Sequence variants of a minibinder against a Terrabacteria catalase

The starting design is a 69-residue minibinder modelled with its first and third helices lying against a helical, largely hydrophobic surface of a catalase from the Terrabacteria group. All structures, and all judgments of whether a mutation strengthens, weakens or maintains binding, are computed rather than measured.

Target sequence, possibly a single domain: MKSKFFGHLMLITKHRFMVFKHCLKCGLVWRGLVHDLSKFSPVEFWESVKYFSGEHSPIEECRKIKGYSDCWIHHKNHNKHHIEYWYDASNKVQRNMPYKYAVECICDKIAAAKCYNKKTYTPQKVLNHWINKGSHADTNDNMKSFFSKVFYDLVDLGEKQVLNKKYLKKTYNEIVLKKDIAKEN

Starting design: MIELLVRAQELIFEAIERRGNGQDFEPVFREIEATLEEAKSLADEEGYRFWQVSYDFYQDIKYYFRLGS

Backbone model:
Amino acid sequence: MKSKFFGHLMLITKHRFMVFKHCLKCGLVWRGLVHDLSKFSPVEFWESVKYFSGEHSPIEECRKIKGYSDCWIHHKNHNKHHIEYWYDASNKVQRNMPYKYAVECICDKIAAAKCYNKKTYTPQKVLNHWINKGSHADTNDNMKSFFSKVFYDLVDLGEKQVLNKKYLKKTYNEIVLKKDIAKEN
Amino acid sequence: MIELLVRAQELIFEAIERRGNGQDFEPVFREIEATLEEAKSLADEEGYRFWQVSYDFYQDIKYYFRLGS
């Protein structure tokens, strides 16, 4: 039986490697390299080891037991690729995520689905998770539309077409930045 | 150079897997170190920061191997 220590270390390392490969396909070298390094901070790492199951995120397990997760609080405040980083709770307003962090978020969500579903992974699982859990009430309409379009296209067109710099820039510009460029009438 | 950094991350995962399975990971550590040294030798100014973050990550993994002993 593998220890929770090495189980956690292996999972986050596999996850980071998958995100790095996804980010490279999207033209994001630096974001891929530095993705989730905060998971090695003491507050994130040791709580995650304590609540590691291999079946669900340690954050989810910790929340079930304690009602909150110090790992999550630290993680969302240190990682710009999370939707929650851009949310101002005092005004109930979410800023649009900058392009590179929105793309890293996409790469991250796909990698997470692959890591937890393994051989049963399908693109549909990414879309279902987004619809059911990832589109929380605090996500602004521009970002919701962007992520929804990308994840629907992931199912319809496949990963190669979606993890693509040209596609992602065009889609972000049209939906988030409201640039009506190519088909001027 | 980026290909070498991809290779280094792949090897780090392999080392962790071997450690968790009770297998000899030292040859993998030596290969990681050689790969990172080659990447360093090819780095320009921008590439140096990519190498540096990859090197630091590997050093953290080595430290965690001692903690898991």

Binder helix 1 runs from Ile2, beside target Leu24 and Val29, to Arg19, beside target Phe6. On helix 3, Arg49, Phe50 and Val53 gather around target Trp30, while Phe57 and Tyr64 meet target Phe40. Residues belong to the binder unless assigned to the target. Each variant is built on and compared with the working design, the best sequence so far.

Arg19→Ala/Gly68→Gln outperforms the start in silico and becomes the working design. Alanine keeps the contact with target Phe6 without arginine's long, charged side chain. Gln68 rests against target Phe5, which glycine only grazed, and Tyr64 gains target Trp46. The contributions of the two mutations are not separated.

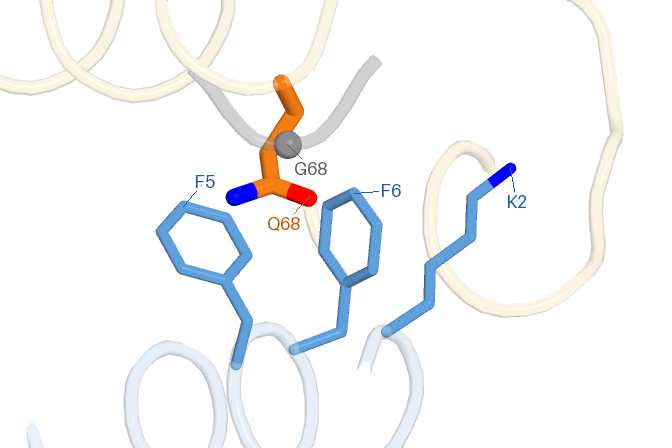
Gly68→Gln near target Lys2, Phe5 and Phe6, with the old residue gray, the new orange and target residues blue. In every panel, a dashed line is a polar contact in that particular model; the description keeps to bonds found in a majority of the models.

With Gln9→Met/Ile16→Phe, predicted affinity decreases sharply. Met9 retains target Phe17 and Phe20, and Phe16 adds target Phe6 to isoleucine's partners, target Leu9, Met10 and Thr13. However, Tyr64 loses its hydrogen bond to the target Phe40 backbone, and both Tyr64 and Leu67 leave target Trp46. Extra bulk on helix 1 may unseat the end of helix 3.

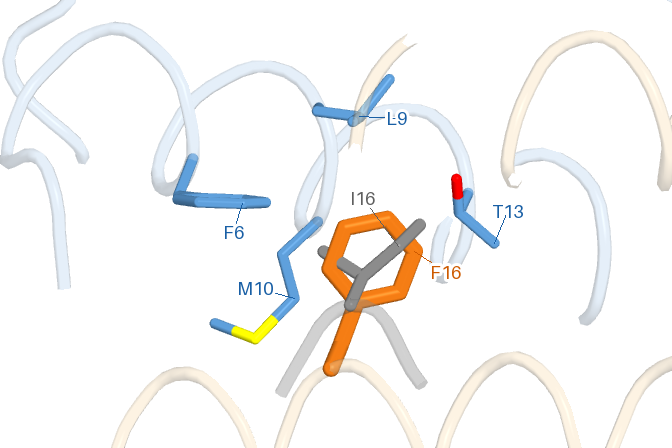
Ile16→Phe among target Phe6, Leu9, Met10 and Thr13.

Ile12→Gln/Phe57→Tyr underperforms by a wide margin in silico. Position 12 only brushes target Thr13 in either form. Tyr57 keeps target Arg16, Leu37 and Phe40 and adds a hydrogen bond to target Thr13, which may not repay the cost of burying new polar groups.

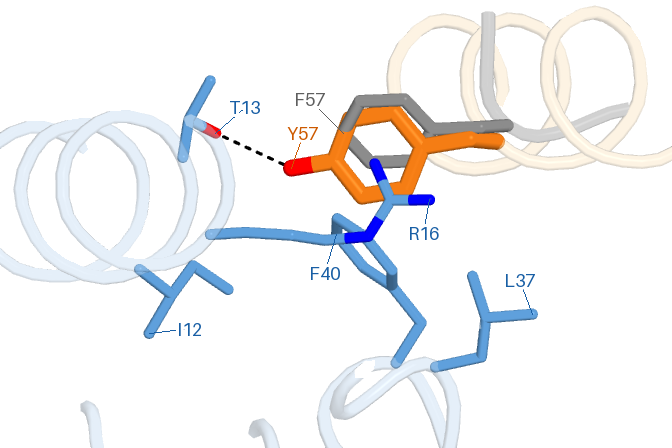
Phe57→Tyr with target Thr13, Arg16, Leu37 and Phe40.

Phe57→Val/Tyr64→Glu brings a large decrease in predicted affinity. Val57 reaches only target Phe40. Glu64 keeps target Phe5 but gives up target Phe40, Phe45 and Trp46, along with the backbone hydrogen bond. Removing both rings probably leaves this hydrophobic patch poorly covered.

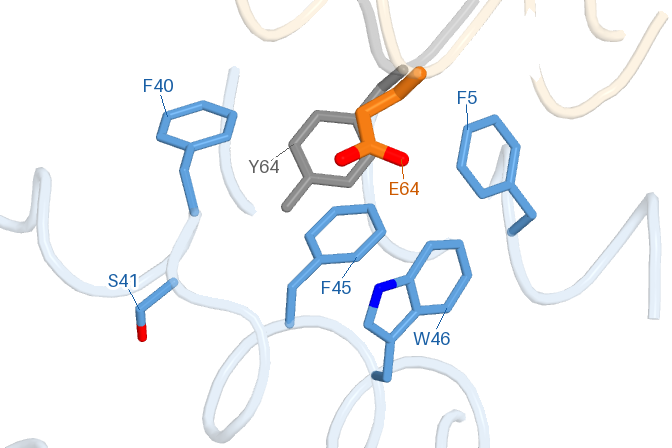
Tyr64→Glu with target Phe5, Phe40, Phe45 and Trp46.

Gln9→Met/Phe50→Tyr leaves predicted affinity about level and is not adopted. Met9 adds target Arg16, while Tyr50 meets target Val29, Trp30 and Leu33 as phenylalanine did, consistent with either ring fitting there. The tolerance of Met9 here suggests that Phe16 was the liability in the earlier pairing.

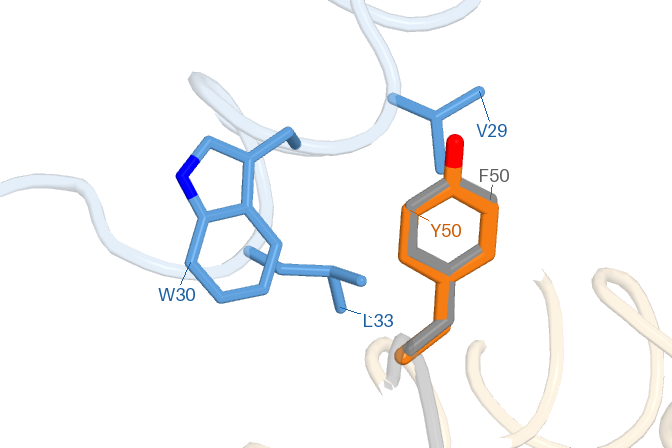
Phe50→Tyr beside target Val29, Trp30 and Leu33.

For Arg49→Met/Ser54→Gln, predicted affinity decreases steeply. Met49 stays on target Trp30, Gln54 settles against target Leu33, which serine scarcely reached, and Gln9 gains a hydrogen bond to the target Arg16 backbone. These contacts do not explain the loss.

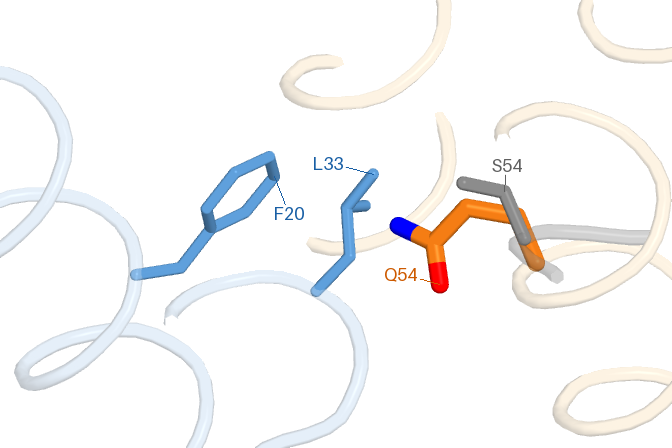
Ser54→Gln near target Phe20 and Leu33.

Val53→Ile/Phe65→Gly strongly underperforms in silico. Ile53 extends valine's contacts with target Trp30 and Leu33 to target Val34 and Leu37. Gly65, however, loses target Leu9, and Leu67 parts from target Trp46. Glycine may loosen helix 3, although crowding at position 53 is also possible.

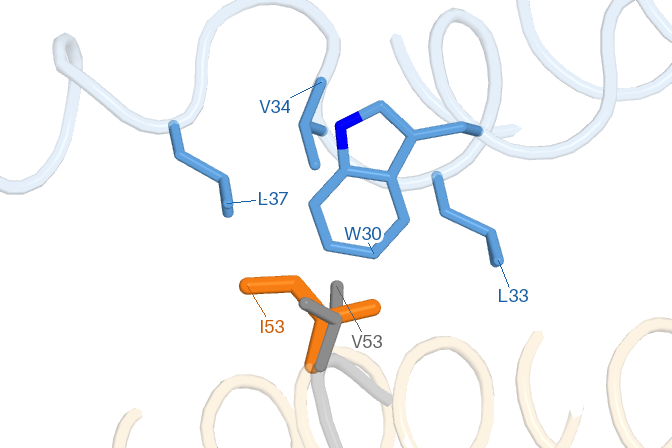
Val53→Ile among target Trp30, Leu33, Val34 and Leu37.

Tyr64→Glu alone greatly decreases predicted affinity. The variant cannot be placed reliably on the target, so its contacts are unknown. Tyrosine lay among target Phe5, Phe40, Phe45 and Trp46, an aromatic cluster that presumably offers a carboxylate little in exchange for its lost water.

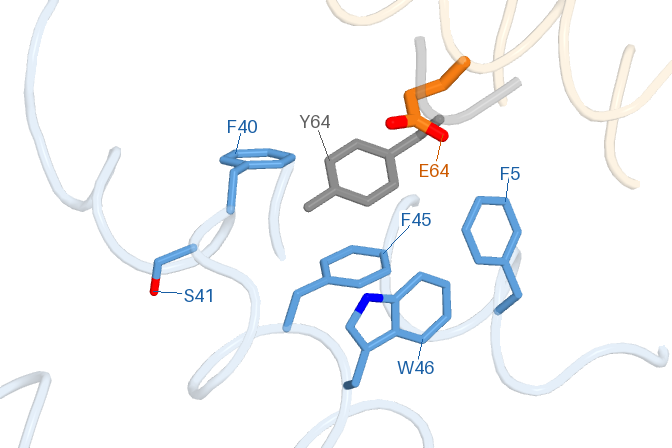
Tyr64→Glu at the site lined by target Phe5, Phe40, Phe45 and Trp46.

Phe65→Ile alone greatly increases predicted affinity and joins the working design. Phenylalanine lay against target Leu9, whereas isoleucine only skims target Phe6 and Leu9. Asp60 gains target Phe40, while Gln9 loses target Phe20 and Glu10 loses target Phe17. The contacts offer no clear explanation, but a smaller hydrophobic side chain may let helix 3 seat more comfortably without the flexibility of glycine.

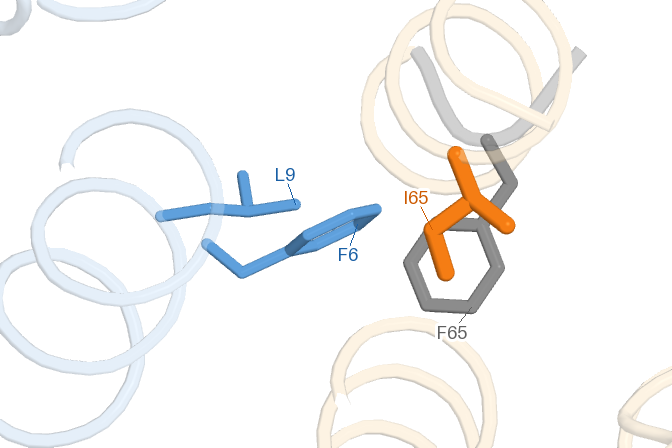
Phe65→Ile near target Phe6 and Leu9.

Arg49→Lys/Gln68→Ala performs much like the new working design in silico and is not retained. Lysine preserves the positive charge and the contact with target Trp30. Ala68 still meets target Phe5 and Phe6, and its backbone hydrogen-bonds to target Lys2, suggesting that glutamine's side-chain amide is dispensable.

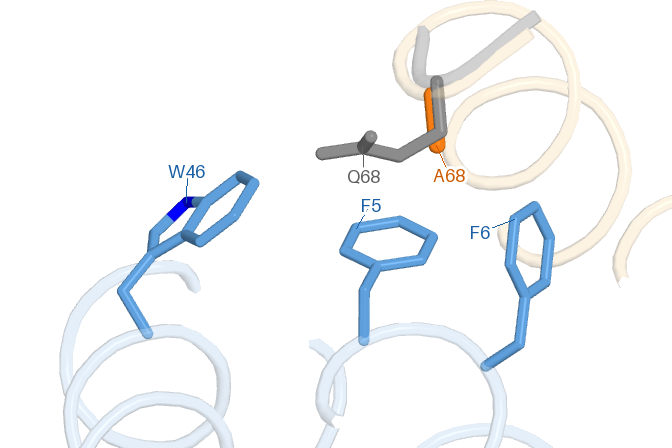
Gln68→Ala with target Phe5, Phe6 and Trp46.

With Phe57→Gln/Tyr64→Val, the design underperforms heavily in silico. Gln57 hydrogen-bonds to target Arg16 but abandons target Leu37 and Phe40. Val64 holds only target Phe5, and Leu67 loses target Trp46. Although hydrophobic, valine appears too short to span the aromatic cluster.

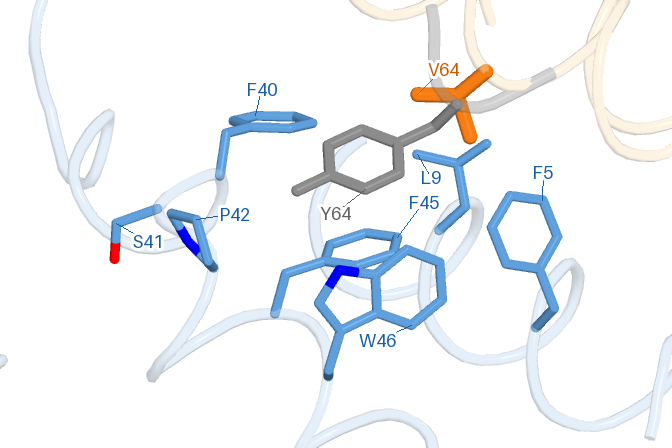
Tyr64→Val with target Phe5, Leu9, Phe40, Phe45 and Trp46.

Gly20→Leu/Phe57→Leu produces a large decrease in predicted affinity. Leu20 makes fuller contact with target Phe6 than glycine did. Leu57 keeps target Leu37 and Phe40 but loses target Arg16, and Asp60 leaves target Phe40. An aromatic face may suit that arginine better, though added bulk at position 20 could also be responsible.

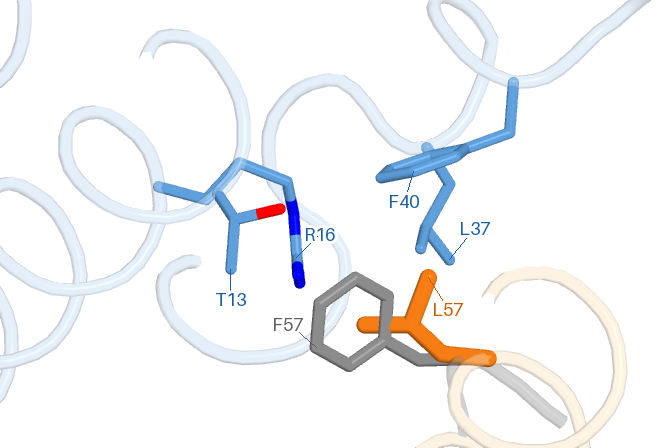
Phe57→Leu with target Thr13, Arg16, Leu37 and Phe40.

Ile16→Tyr/Asp60→Ile underperforms severely in silico, and no dependable bound arrangement emerges. Ile16 had fitted against target Leu9, Met10 and Thr13, and Asp60 against target Phe40. As with Phe16, a ring may be too large here, but neither substitution is tested alone.

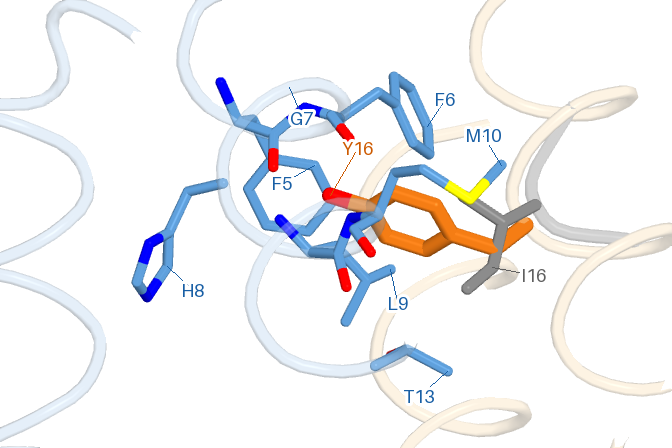
Ile16→Tyr, overlaid on the working design's pose, near target Phe6, Leu9, Met10 and Thr13.

For Phe13→Leu/Gln68→Gly, predicted affinity increases, and both mutations are carried forward. Leu13 keeps target Thr13, Lys14 and Phe17 while releasing target Met10, and the restored Gly68 only grazes target Lys2, Phe5 and Phe6. Gln9 and Glu10 regain target Phe20 and Phe17, respectively, Tyr64 exchanges target Trp46 for target Leu9, and Asp60 leaves target Phe40. The smaller residues may allow the helices to resettle, but neither can be credited separately.

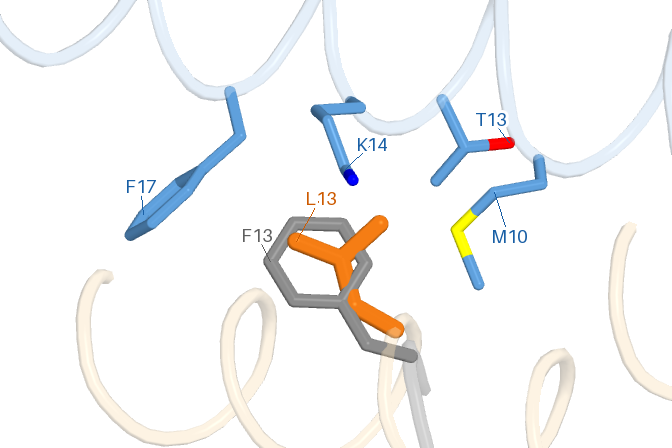
Phe13→Leu among target Met10, Thr13, Lys14 and Phe17.

Glu17→Pro leaves predicted affinity essentially unchanged, so the working design stands. Proline contacts target Met10, which glutamate hardly reached, and Leu13 regains that residue too. Proline's tendency to strain a helix may offset the added packing.

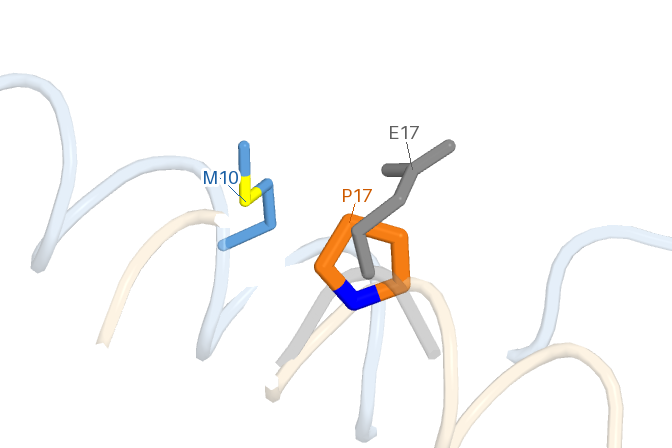
Glu17→Pro beside target Met10.

Leu13→Ser/Phe57→Glu underperforms in silico. Serine gives up leucine's close packing against target Thr13, Lys14 and Phe17. Glu57 keeps phenylalanine's partners, adds target Phe17 and forms a salt bridge with target Arg16, which apparently does not compensate for the hydrophobic surface removed by the two mutations.

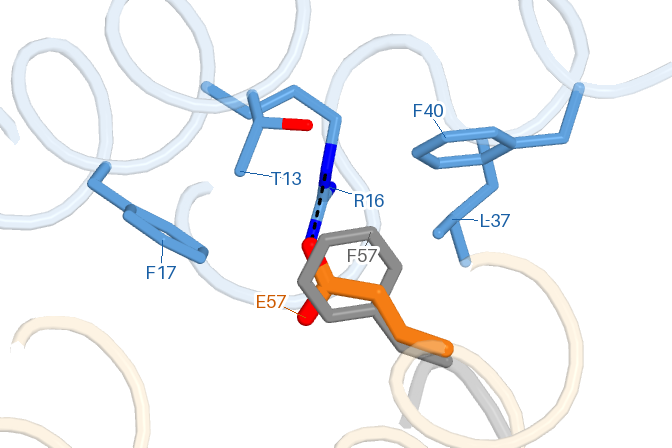
Phe57→Glu with target Thr13, Arg16, Phe17, Leu37 and Phe40.

The best design overall carries Phe13→Leu/Arg19→Ala/Phe65→Ile, with position 68 back at glycine. It far outperforms the start in silico, and its interface is predicted with confidence.

Final design: MIELLVRAQELILEAIERAGNGQDFEPVFREIEATLEEAKSLADEEGYRFWQVSYDFYQDIKYYIRLGS

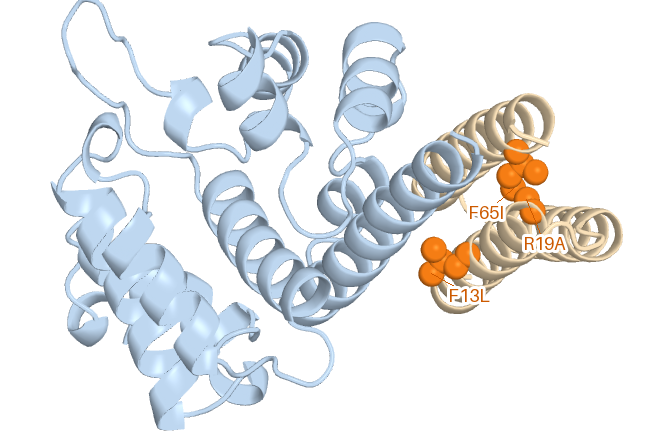
The final complex, with the target pale blue, the binder pale orange and side chains that differ from the start as orange spheres.

Against this target, the predictions favor aromatic anchors on helix 3. Tyr64 is the best supported, covering target Phe5, Leu9, Phe40 and Phe45 and hydrogen-bonding to the target backbone. Phe57 spans target Arg16, Leu37 and Phe40, and every variant replacing it underperforms, although each carries a second mutation. Around target Trp30, the favored designs have a long basic residue at 49, an aromatic ring at 50 and valine at 53. On helix 1, they pair Val6 and Gln9 with target Phe17 and Phe20, followed by medium aliphatic side chains at 13 and 16 and small residues at 19 and 20. At position 65, isoleucine is strongly preferred to phenylalanine. The predictions argue against glutamate at 64 and, less directly, against valine there, rings at 16, glycine at 65, and trading hydrophobic packing for a new hydrogen bond or salt bridge.